# Reading substitutions in a nanobody against a PIN family toxin

The target is a putative toxin-antitoxin system toxin component, PIN family, from the PVC group.

Target sequence: MRLVVDTNLIVSGLIWGGTPFQLLTRIECGQDILFVSRDMLLELQNVLNYPKIASVLARRHVSWDDLVRWAIEKSTLIVPKPLPNTVISEDPSDDKFLACAKACCADFLVSGDRHLLKLRVWERIPIVSASDYIKFKI

Starting nanobody, numbered sequentially: QVQLQESGGGLVQAGGSLRLSCAASGTTDNIHFMGWYRQAPGKERELVAGINIFGGLAYADSVKSRFTISRDNAKNTVYLQMNSLKPEDTAVYYCAAFVFSGDRSSYWGQGTQVTVSS

Here is the predicted structure of the unmutated complex.
């Protein structure tokens, strides 16, 4: 499947485990294709540098750069057009995921964000939780 | 380069137990994930259980509560304890290691057959 995945799910899968981790293992072994934009990679870098996240990385001697490099190597880069209007008024920064999903003709946008999830479908792209996606594919 | 050596498969009656082992050798400092996949004839290879370098765990729903993955960091070895085995667990089980970067992103063991008789 062609996927766009929100930044917090990527971080959760890389560090914490559970269903987000299962999703990332599908990408690792080539069962799903991850698409990213430059804005998504910048957001990932920023989140990995939050003090709480940075301390977890430091305990295992992992740099944020290792994880950003992983995301770059495991994904296909897309250059999306800006959306003509704000879609997620509650958090307009989430529009980057919609823009990427449209540009790559994603099969799914996978997110834990309630504002994205409540759309259910946007421009024929289903927006699902990681757990619902894994149940669909398993 | 990483080499994976699996052991512990075999034939067992339903309700029985097996313990799989996977030892990693070579350039293991780049490994961020180790885990177990399985493939039954005519089916897609599926994740069974995995553990990341932070201790994060994932299990397939079908094996949750019955299987346990663990890691011995000193030996670069992961174990899969498989309890309450069912005929549906019959498959070739593969150890996998995923690395942050390099010429190859993933390494796989040769596979070990697990057969659960009814």
């Amino acid at each position: 499947m062609r996927l766009v995945v929100d930044t917090n799910l990527i971080v959760s899968g890389l560090i914490w485990g559970g269903t987000p981790f299962q999703l990332l293992t599908r990408i690792e072994c080539g069962q799903d294709i991850l698409f990213v934009s430059r804005d998504m990679l910048l957001e990932l870098q920023n989140v990995l540098n939050y003090p709480k996240i940075a301390s977890v990385l430091a305990r295992r001697h992992v740099s944020w750069d290792d994880l950003v490099r992983w995301a770059i190597e495991k994904s296909t880069l897309i250059v999306p057009k800006p959306l003509p209007n704000t879609v997620i008024s509650e958090d307009p920064s989430d529009d980057k995921f919609l823009a990427c999903a449209k540009a790559c003709c994603a099969d799914f946008l996978v997110s834990g964000d309630r504002h994205l999830l409540k759309l259910r479908v946007w421009e024929r792209i289903p927006i699902v939780s990681a757990s619902d996606y894994i149940k669909f594919k398993i | 380069q990483v080499q994976l050596q699996e052991s512990g498969g075999g034939l067992v009656q339903a309700g029985g137990s097996l313990r799989l082992s996977c030892a990693a050798s070579g350039t293991t400092d780049n490994i961020h994930f180790m885990g177990w996949y399985r493939q039954a004839p005519g089916k897609e290879r599926e994740l069974v259980a995995g553990i990341n370098i932070f201790g994060g765990l994932a299990y397939a729903d079908s094996v949750k509560s019955r299987f346990t993955i663990s890691r011995d960091n000193a030996k670069n070895t992961v174990y899969l304890q498989m309890n309450s085995l069912k005929p549906e667990d019959t498959a070739v089980y593969y150890c996998a290691a995923f690395v942050f970067s390099g010429d190859r992103s993933s390494y796989w063991g040769q596979g070990t057959q697990v057969t659960v008789s009814s």

All structures and binding outcomes here are computed predictions, with no measurements behind them.

## 1. Candidate F98H

Problem: The binder's Phe98, in CDR3, rests against target Glu28. Does F98H leave predicted binding intact?

Solution: Yes, and it improves it, so this candidate becomes the baseline. His98 keeps the contact, and framework Tyr37 gains one with target Thr25. A polar ring probably suits the acidic neighbour better.

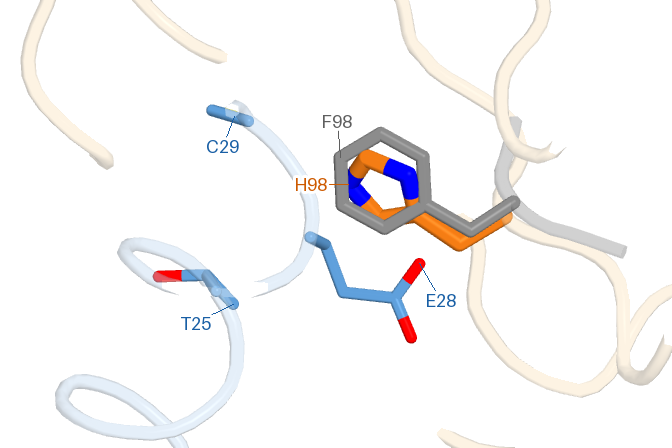
F98H beside target Thr25, Glu28 and Cys29, with the old side chain gray, the new one orange and the target's residues blue. These views use one predicted model apiece and draw its polar contacts as dashes; a bond that most other predictions lack is treated as absent in the text.

## 2. Candidate H98F/F100L

Problem: In CDR3, His98 meets target Glu28, while Phe100 lies against target Asp66 and Leu67. Is H98F/F100L expected to enhance or reduce affinity?

Solution: It is expected to reduce it, and the baseline stays. Phe98 touches target Thr25 and Glu28, but Leu100 only grazes its patch. Undoing the helpful histidine may explain the loss.

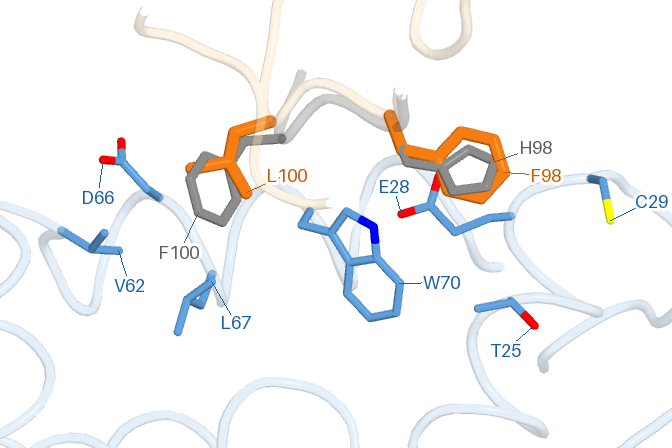
H98F/F100L near target Thr25, Glu28, Asp66 and Leu67.

## 3. Candidate F54W/A58L/F100V

Problem: CDR2's Phe54 nestles among target Leu14, Ile15, Val56, Leu57, Arg60 and Val62. Binder Ala58 touches target Phe21, and binder Phe100 meets Asp66 and Leu67. What consequence does F54W/A58L/F100V have for binding?

Solution: Predicted binding becomes much weaker, and the baseline stays. No reliable binding arrangement emerges. The larger CDR2 side chains may crowd the interface, though no single substitution can be blamed.

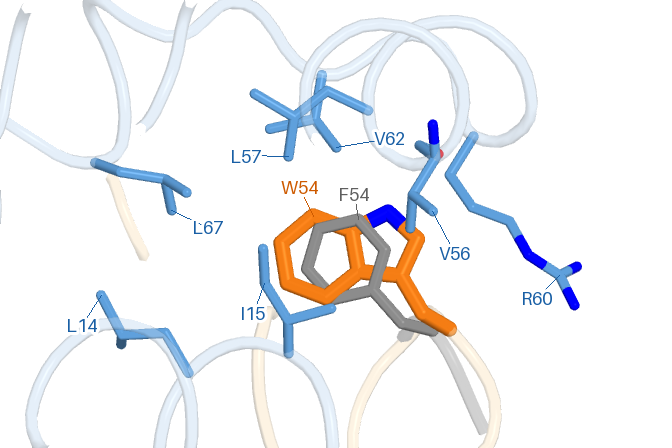
F54W laid onto the earlier design's pose, among target Leu14, Ile15, Leu57 and Val62.

## 4. Candidate I53Y/G102A

Problem: The backbone of CDR2's Ile53 hydrogen-bonds to target Arg60, and CDR3's Gly102 brushes target Glu73. Would I53Y/G102A bind any differently from the baseline?

Solution: Yes, far more weakly in the prediction, so it is dropped. Tyr53 bonds to Arg60's backbone and leans on target Arg60 and Val62, while Ala102 remains marginal. Despite gains elsewhere, binder Asn52 loses its bond to target Ile15, and binder Phe54 loses target Leu14. The bulky tyrosine may shift CDR2.

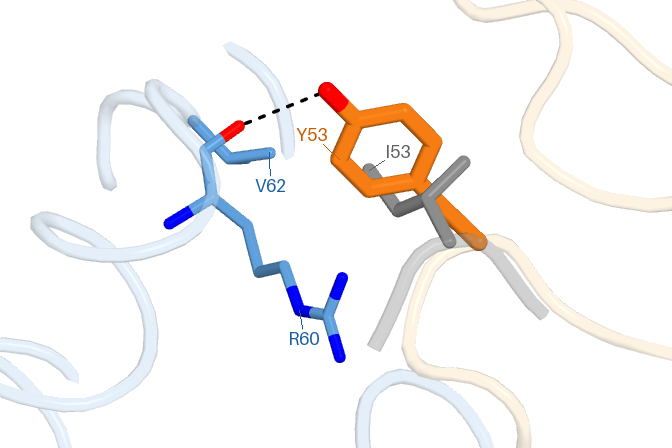
I53Y beside target Arg60 and Val62.

## 5. Candidate G55D/F100L

Problem: CDR2's Gly55 has no lasting target contact, and binder Phe100 covers target Asp66 and Leu67. Is the interaction likely to be reinforced by G55D/F100L?

Solution: Yes, reinforcement is predicted, and this becomes the baseline. Asp55 forms a salt bridge with target Arg60, and Leu100 settles against target Trp70. At target Glu28, binder Phe33 gains a contact as binder His32 loses a hydrogen bond. Charge pairing plausibly helps, although neither substitution is tested alone.

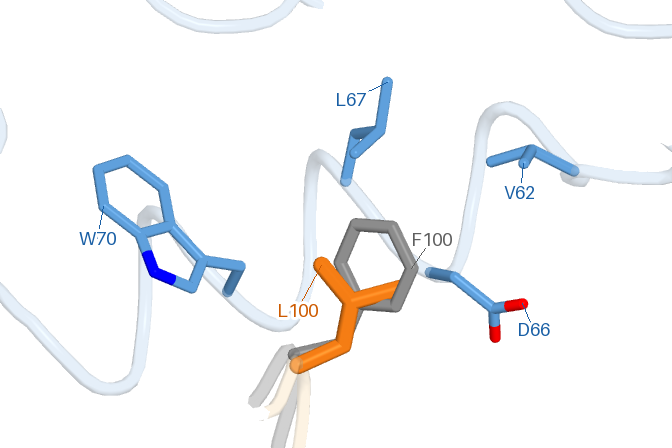
F100L among target Val62, Asp66, Leu67 and Trp70.

## 6. Candidate D29S/S101V

Problem: CDR1's Asp29 has no consistent partner, and CDR3's Ser101 skims target Glu73. Does D29S/S101V leave binding intact?

Solution: Yes, predicted binding is essentially untouched, and the baseline stays. Ser29 remains unengaged, while Val101 reaches target Asp66. A nonpolar contact with an acidic residue probably adds little.

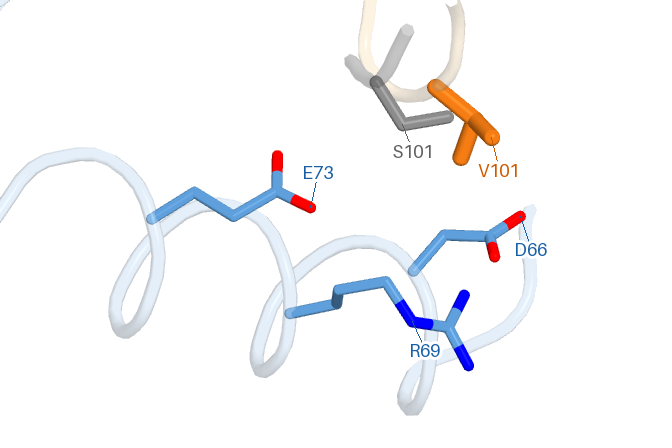
S101V near target Asp66, Arg69 and Glu73.

## 7. Candidate I51Q/Y59Q

Problem: In CDR2, Ile51 grazes target Phe21, and Tyr59 bonds through its backbone to target Gln22. Is I51Q/Y59Q expected to enhance or reduce affinity?

Solution: A reduction is expected, so neither is kept. Both glutamines preserve those contacts, but binder Phe33 and Ile53 lose target Glu28 and Val62, respectively. The original side chains may help support the loop.

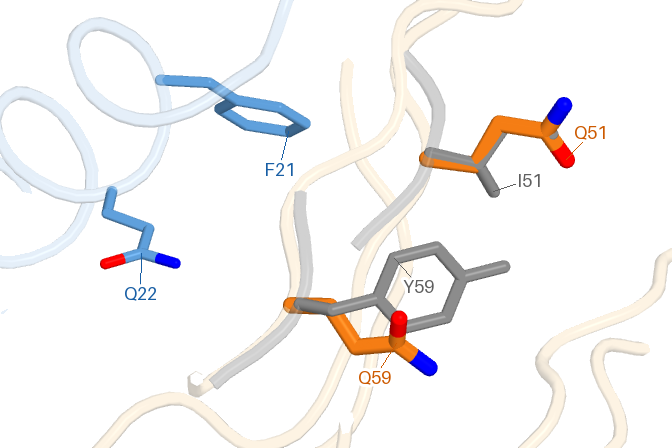
I51Q/Y59Q beside target Phe21 and Gln22.

## 8. Candidate F33T/I53T/V99R

Problem: CDR1's Phe33 spans target Phe21, Thr25 and Glu28. Binder Ile53 contacts target Arg60 and Val62, and CDR3's Val99 brushes target Glu28 and Trp70. What does F33T/I53T/V99R do to binding?

Solution: Predicted binding becomes stronger, and all three enter the baseline. Thr33 retains Phe21, Thr53 keeps the backbone bond to Arg60, and Arg99 only skims Glu28. Binder Leu100 adds target Asp66 and Leu67, and binder Ser101 adds Arg69. Smaller side chains may let CDR3 settle closer, but the credit cannot be divided.

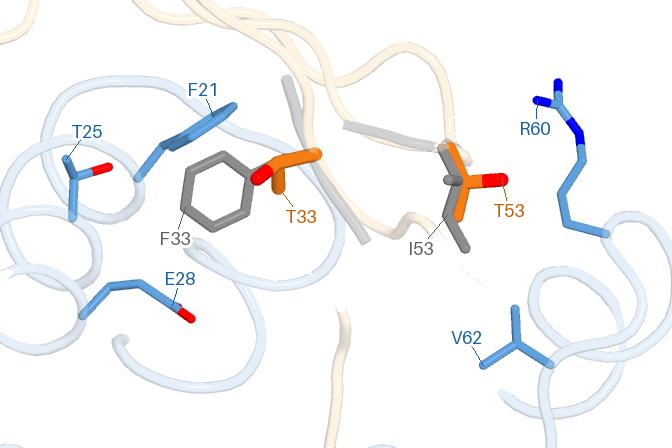
F33T/I53T with target Phe21, Thr25, Glu28, Arg60 and Val62.

## 9. Candidate N52V

Problem: CDR2's Asn52 hydrogen-bonds to the target backbone at Leu14 and Ile15 and touches Phe21. Would N52V bind any differently from the baseline?

Solution: Yes, it is predicted to bind far more weakly and is discarded. Val52 touches target Gly17 and Phe21, but its side chain cannot form hydrogen bonds. Binder His32 also loses its hold on target Leu14. Nonpolar packing apparently cannot replace the amide's bonds.

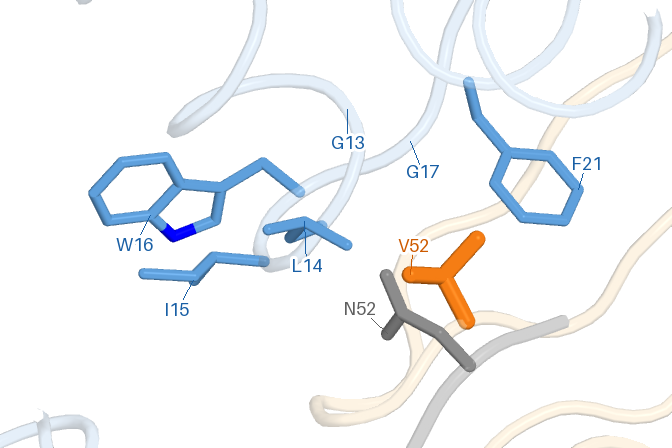
N52V beside target Leu14, Ile15, Gly17 and Phe21.

## 10. Candidate F54Y/S105D

Problem: Binder Phe54 sits among target Ile15, Val56, Leu57, Arg60 and Val62, and CDR3's Ser105 hydrogen-bonds to target Lys74. Is F54Y/S105D likely to reinforce the interaction?

Solution: No, it is predicted to undermine it, and the baseline stays. Tyr54 gains target Leu14 but loses Val56 and Leu57. Asp105 leaves Lys74 despite their opposite charges. Either a hydroxyl in a greasy pocket or the lost bond could outweigh new contacts elsewhere in CDR3.

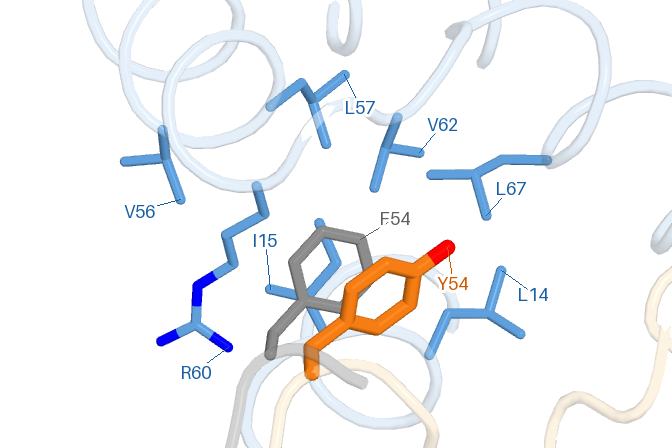
F54Y among target Leu14, Ile15, Val56, Leu57 and Arg60.

## 11. Candidate F54R

Problem: Binder Phe54 fills that same largely nonpolar pocket, bordered by target Arg60. Does F54R leave binding intact?

Solution: No, it severely impairs predicted binding and is dropped. The binder can no longer be placed with confidence. Arginine probably pays for burying its charge, especially next to another arginine.

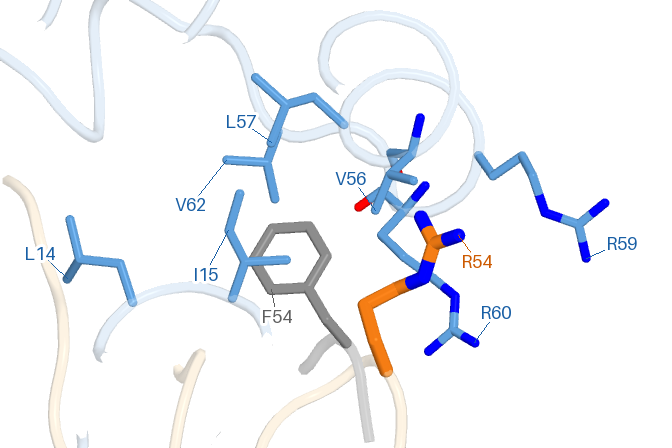
F54R laid onto the earlier design's pose, near target Ile15, Leu57, Arg59 and Arg60.

## 12. Candidate N52F/L57N/S106N

Problem: Binder Asn52 bonds to target Leu14 and Ile15, CDR2's Leu57 pairs backbones with target Gly18, and CDR3's Ser106 grazes target Glu28. Is N52F/L57N/S106N expected to enhance or reduce affinity?

Solution: It is expected to reduce it sharply, so the baseline holds. The modelled complex is too uncertain to show contacts. Losing the Asn52 amide is a likely contributor, given N52V.

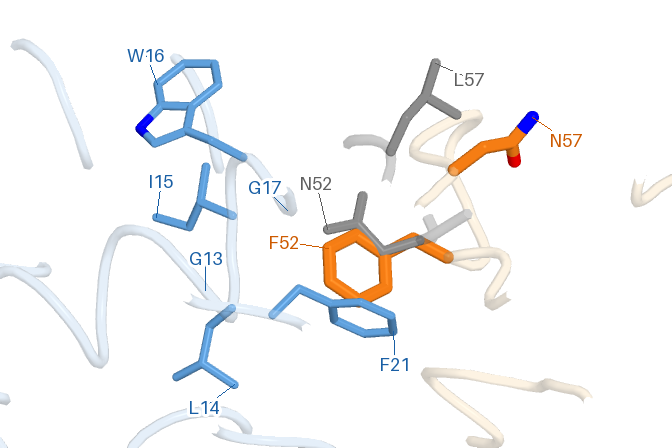
N52F/L57N near target Leu14, Ile15, Gly17 and Phe21.

## 13. Candidate G50H/I51R/F54L

Problem: CDR2's Gly50 and Ile51 lightly touch target Phe21, while binder Phe54 occupies the pocket around target Ile15 and Val62. What consequence does G50H/I51R/F54L have for binding?

Solution: Predicted binding becomes much weaker, and nothing is kept. Without a dependable structure, crowding near Phe21 and an underfilled pocket are only possible explanations.

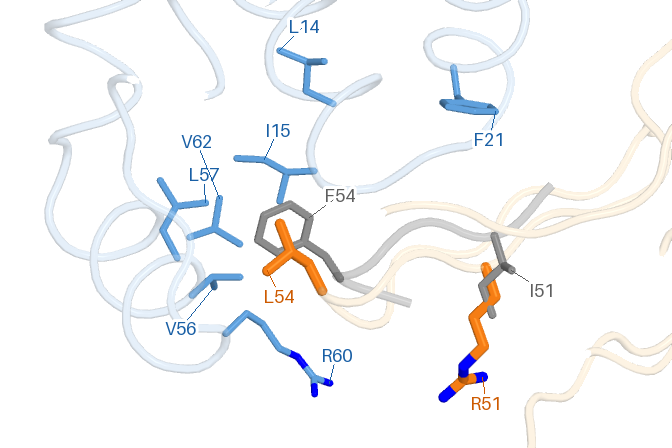
I51R/F54L with target Ile15, Phe21, Leu57 and Val62.

## 14. Candidate T33L/Y59F

Problem: Binder Thr33 rests on target Phe21, and the backbone of binder Tyr59 bonds to target Gln22. Would T33L/Y59F bind any differently from the baseline?

Solution: Yes, more weakly as modelled, so it is set aside. Both contacts survive, but binder His32 trades its hold on target Leu14 for a bond to Glu28. The larger leucine may redirect its neighbour, though the missing tyrosine hydroxyl could also matter.

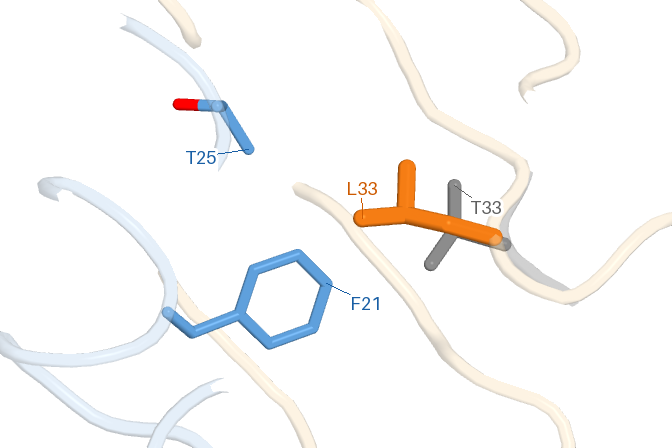
T33L beside target Phe21 and Thr25.

## 15. Candidate S101V/R104Q

Problem: In CDR3, Ser101 meets target Arg69, and Arg104 has no stable partner. Is the interaction likely to be reinforced by S101V/R104Q?

Solution: No, it is predicted to stay about as it is, and the baseline remains. Val101 adds target Asp66, Gln104 stays unengaged, and binder Gly102 loses its backbone bond to target Glu73. Gain and loss may cancel.

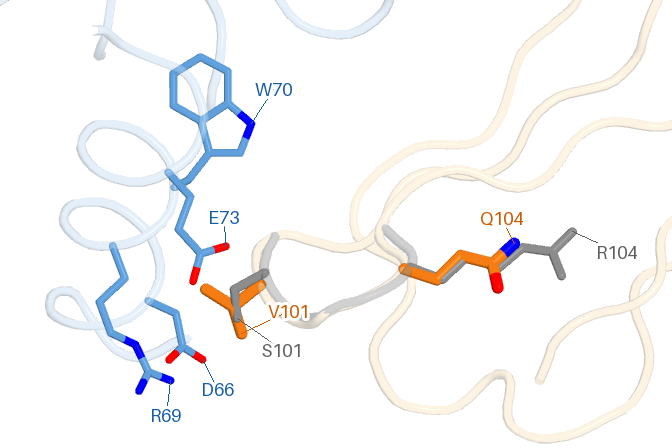
S101V/R104Q near target Asp66, Arg69, Trp70 and Glu73.

## 16. Candidate G50F/N52K/L57T

Problem: Binder Gly50 skims target Phe21, while binder Asn52 and Leu57 bond to the target backbone at Leu14, Ile15 and Gly18. Does G50F/N52K/L57T leave binding intact?

Solution: No, predicted binding is greatly impaired, and the baseline stays. No convincing complex emerges. Added bulk and the missing amide probably spoil the close approach to the target backbone.

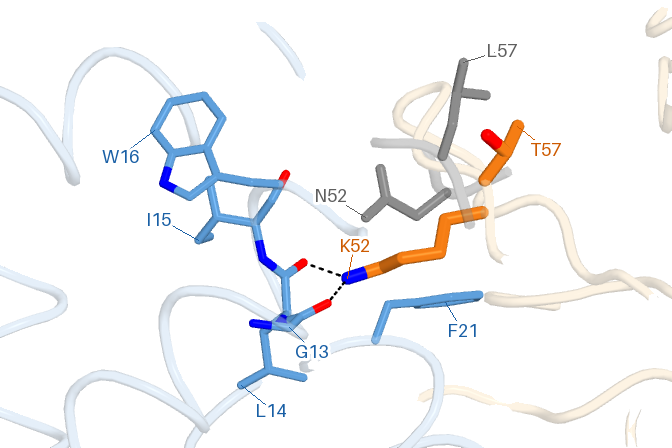
N52K/L57T near target Leu14, Ile15, Trp16 and Phe21.

## 17. Candidate T53D/F54W/G56N

Problem: In CDR2, Thr53 bonds to target Arg60, Phe54 fills its pocket, and Gly56 brushes target Ile15, Trp16, Gly17 and Phe21. Is T53D/F54W/G56N expected to enhance or reduce affinity?

Solution: A large reduction is expected, so it is dropped. The binder's placement is uncertain, leaving no contacts to interpret. Tryptophan may be too large, or the loop may need glycine's flexibility.

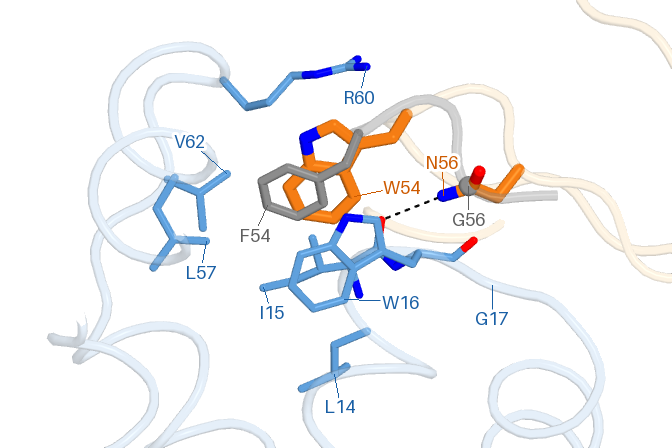
F54W/G56N among target Ile15, Trp16, Gly17 and Arg60.

## What the target wants from a binder

The best design is candidate 8, which carries F33T/I53T/G55D/F98H/V99R/F100L and is predicted to bind far better than the starting nanobody.

Final sequence: QVQLQESGGGLVQAGGSLRLSCAASGTTDNIHTMGWYRQAPGKERELVAGINTFDGLAYADSVKSRFTISRDNAKNTVYLQMNSLKPEDTAVYYCAAHRLSGDRSSYWGQGTQVTVSS

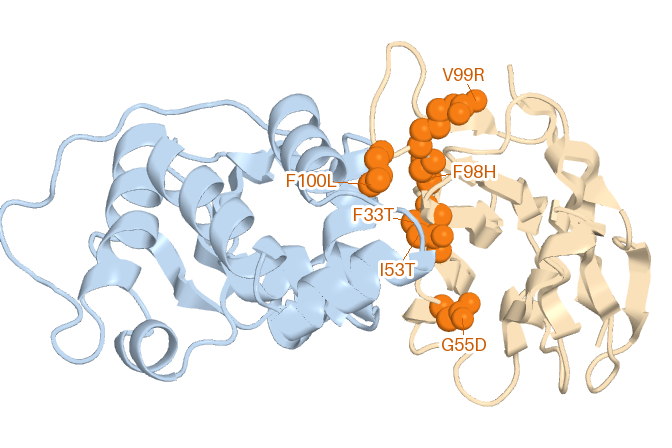
The final complex, with the target pale blue, the binder pale orange and side chains that differ from the start as orange spheres.

The predictions favor a binder anchored through CDR2: an amide at Asn52 for the backbone of target Leu14 and Ile15, a plain aromatic ring at Phe54 for the nonpolar pocket, and probably an acid at Asp55 for target Arg60. Binder residues 53, 57 and 59 add backbone hydrogen bonds, while framework Tyr37, Glu44, Arg45, Leu47 and Trp108 cover the target stretch from Gln22 to Gln31.

Beside target Glu28, histidine is favored over phenylalanine at binder position 98. Threonines at 33 and 53 and leucine at 100 also suit the modelled interface, though that evidence comes from combined substitutions.

The predictions argue most clearly against valine at binder position 52 and arginine at 54, and every other candidate that alters either position also fares worse. Those adding bulk at 50, 53, 56 or 58 do poorly too, always alongside other changes. Extra contacts at the edge appear to be worth less than an undisturbed CDR2.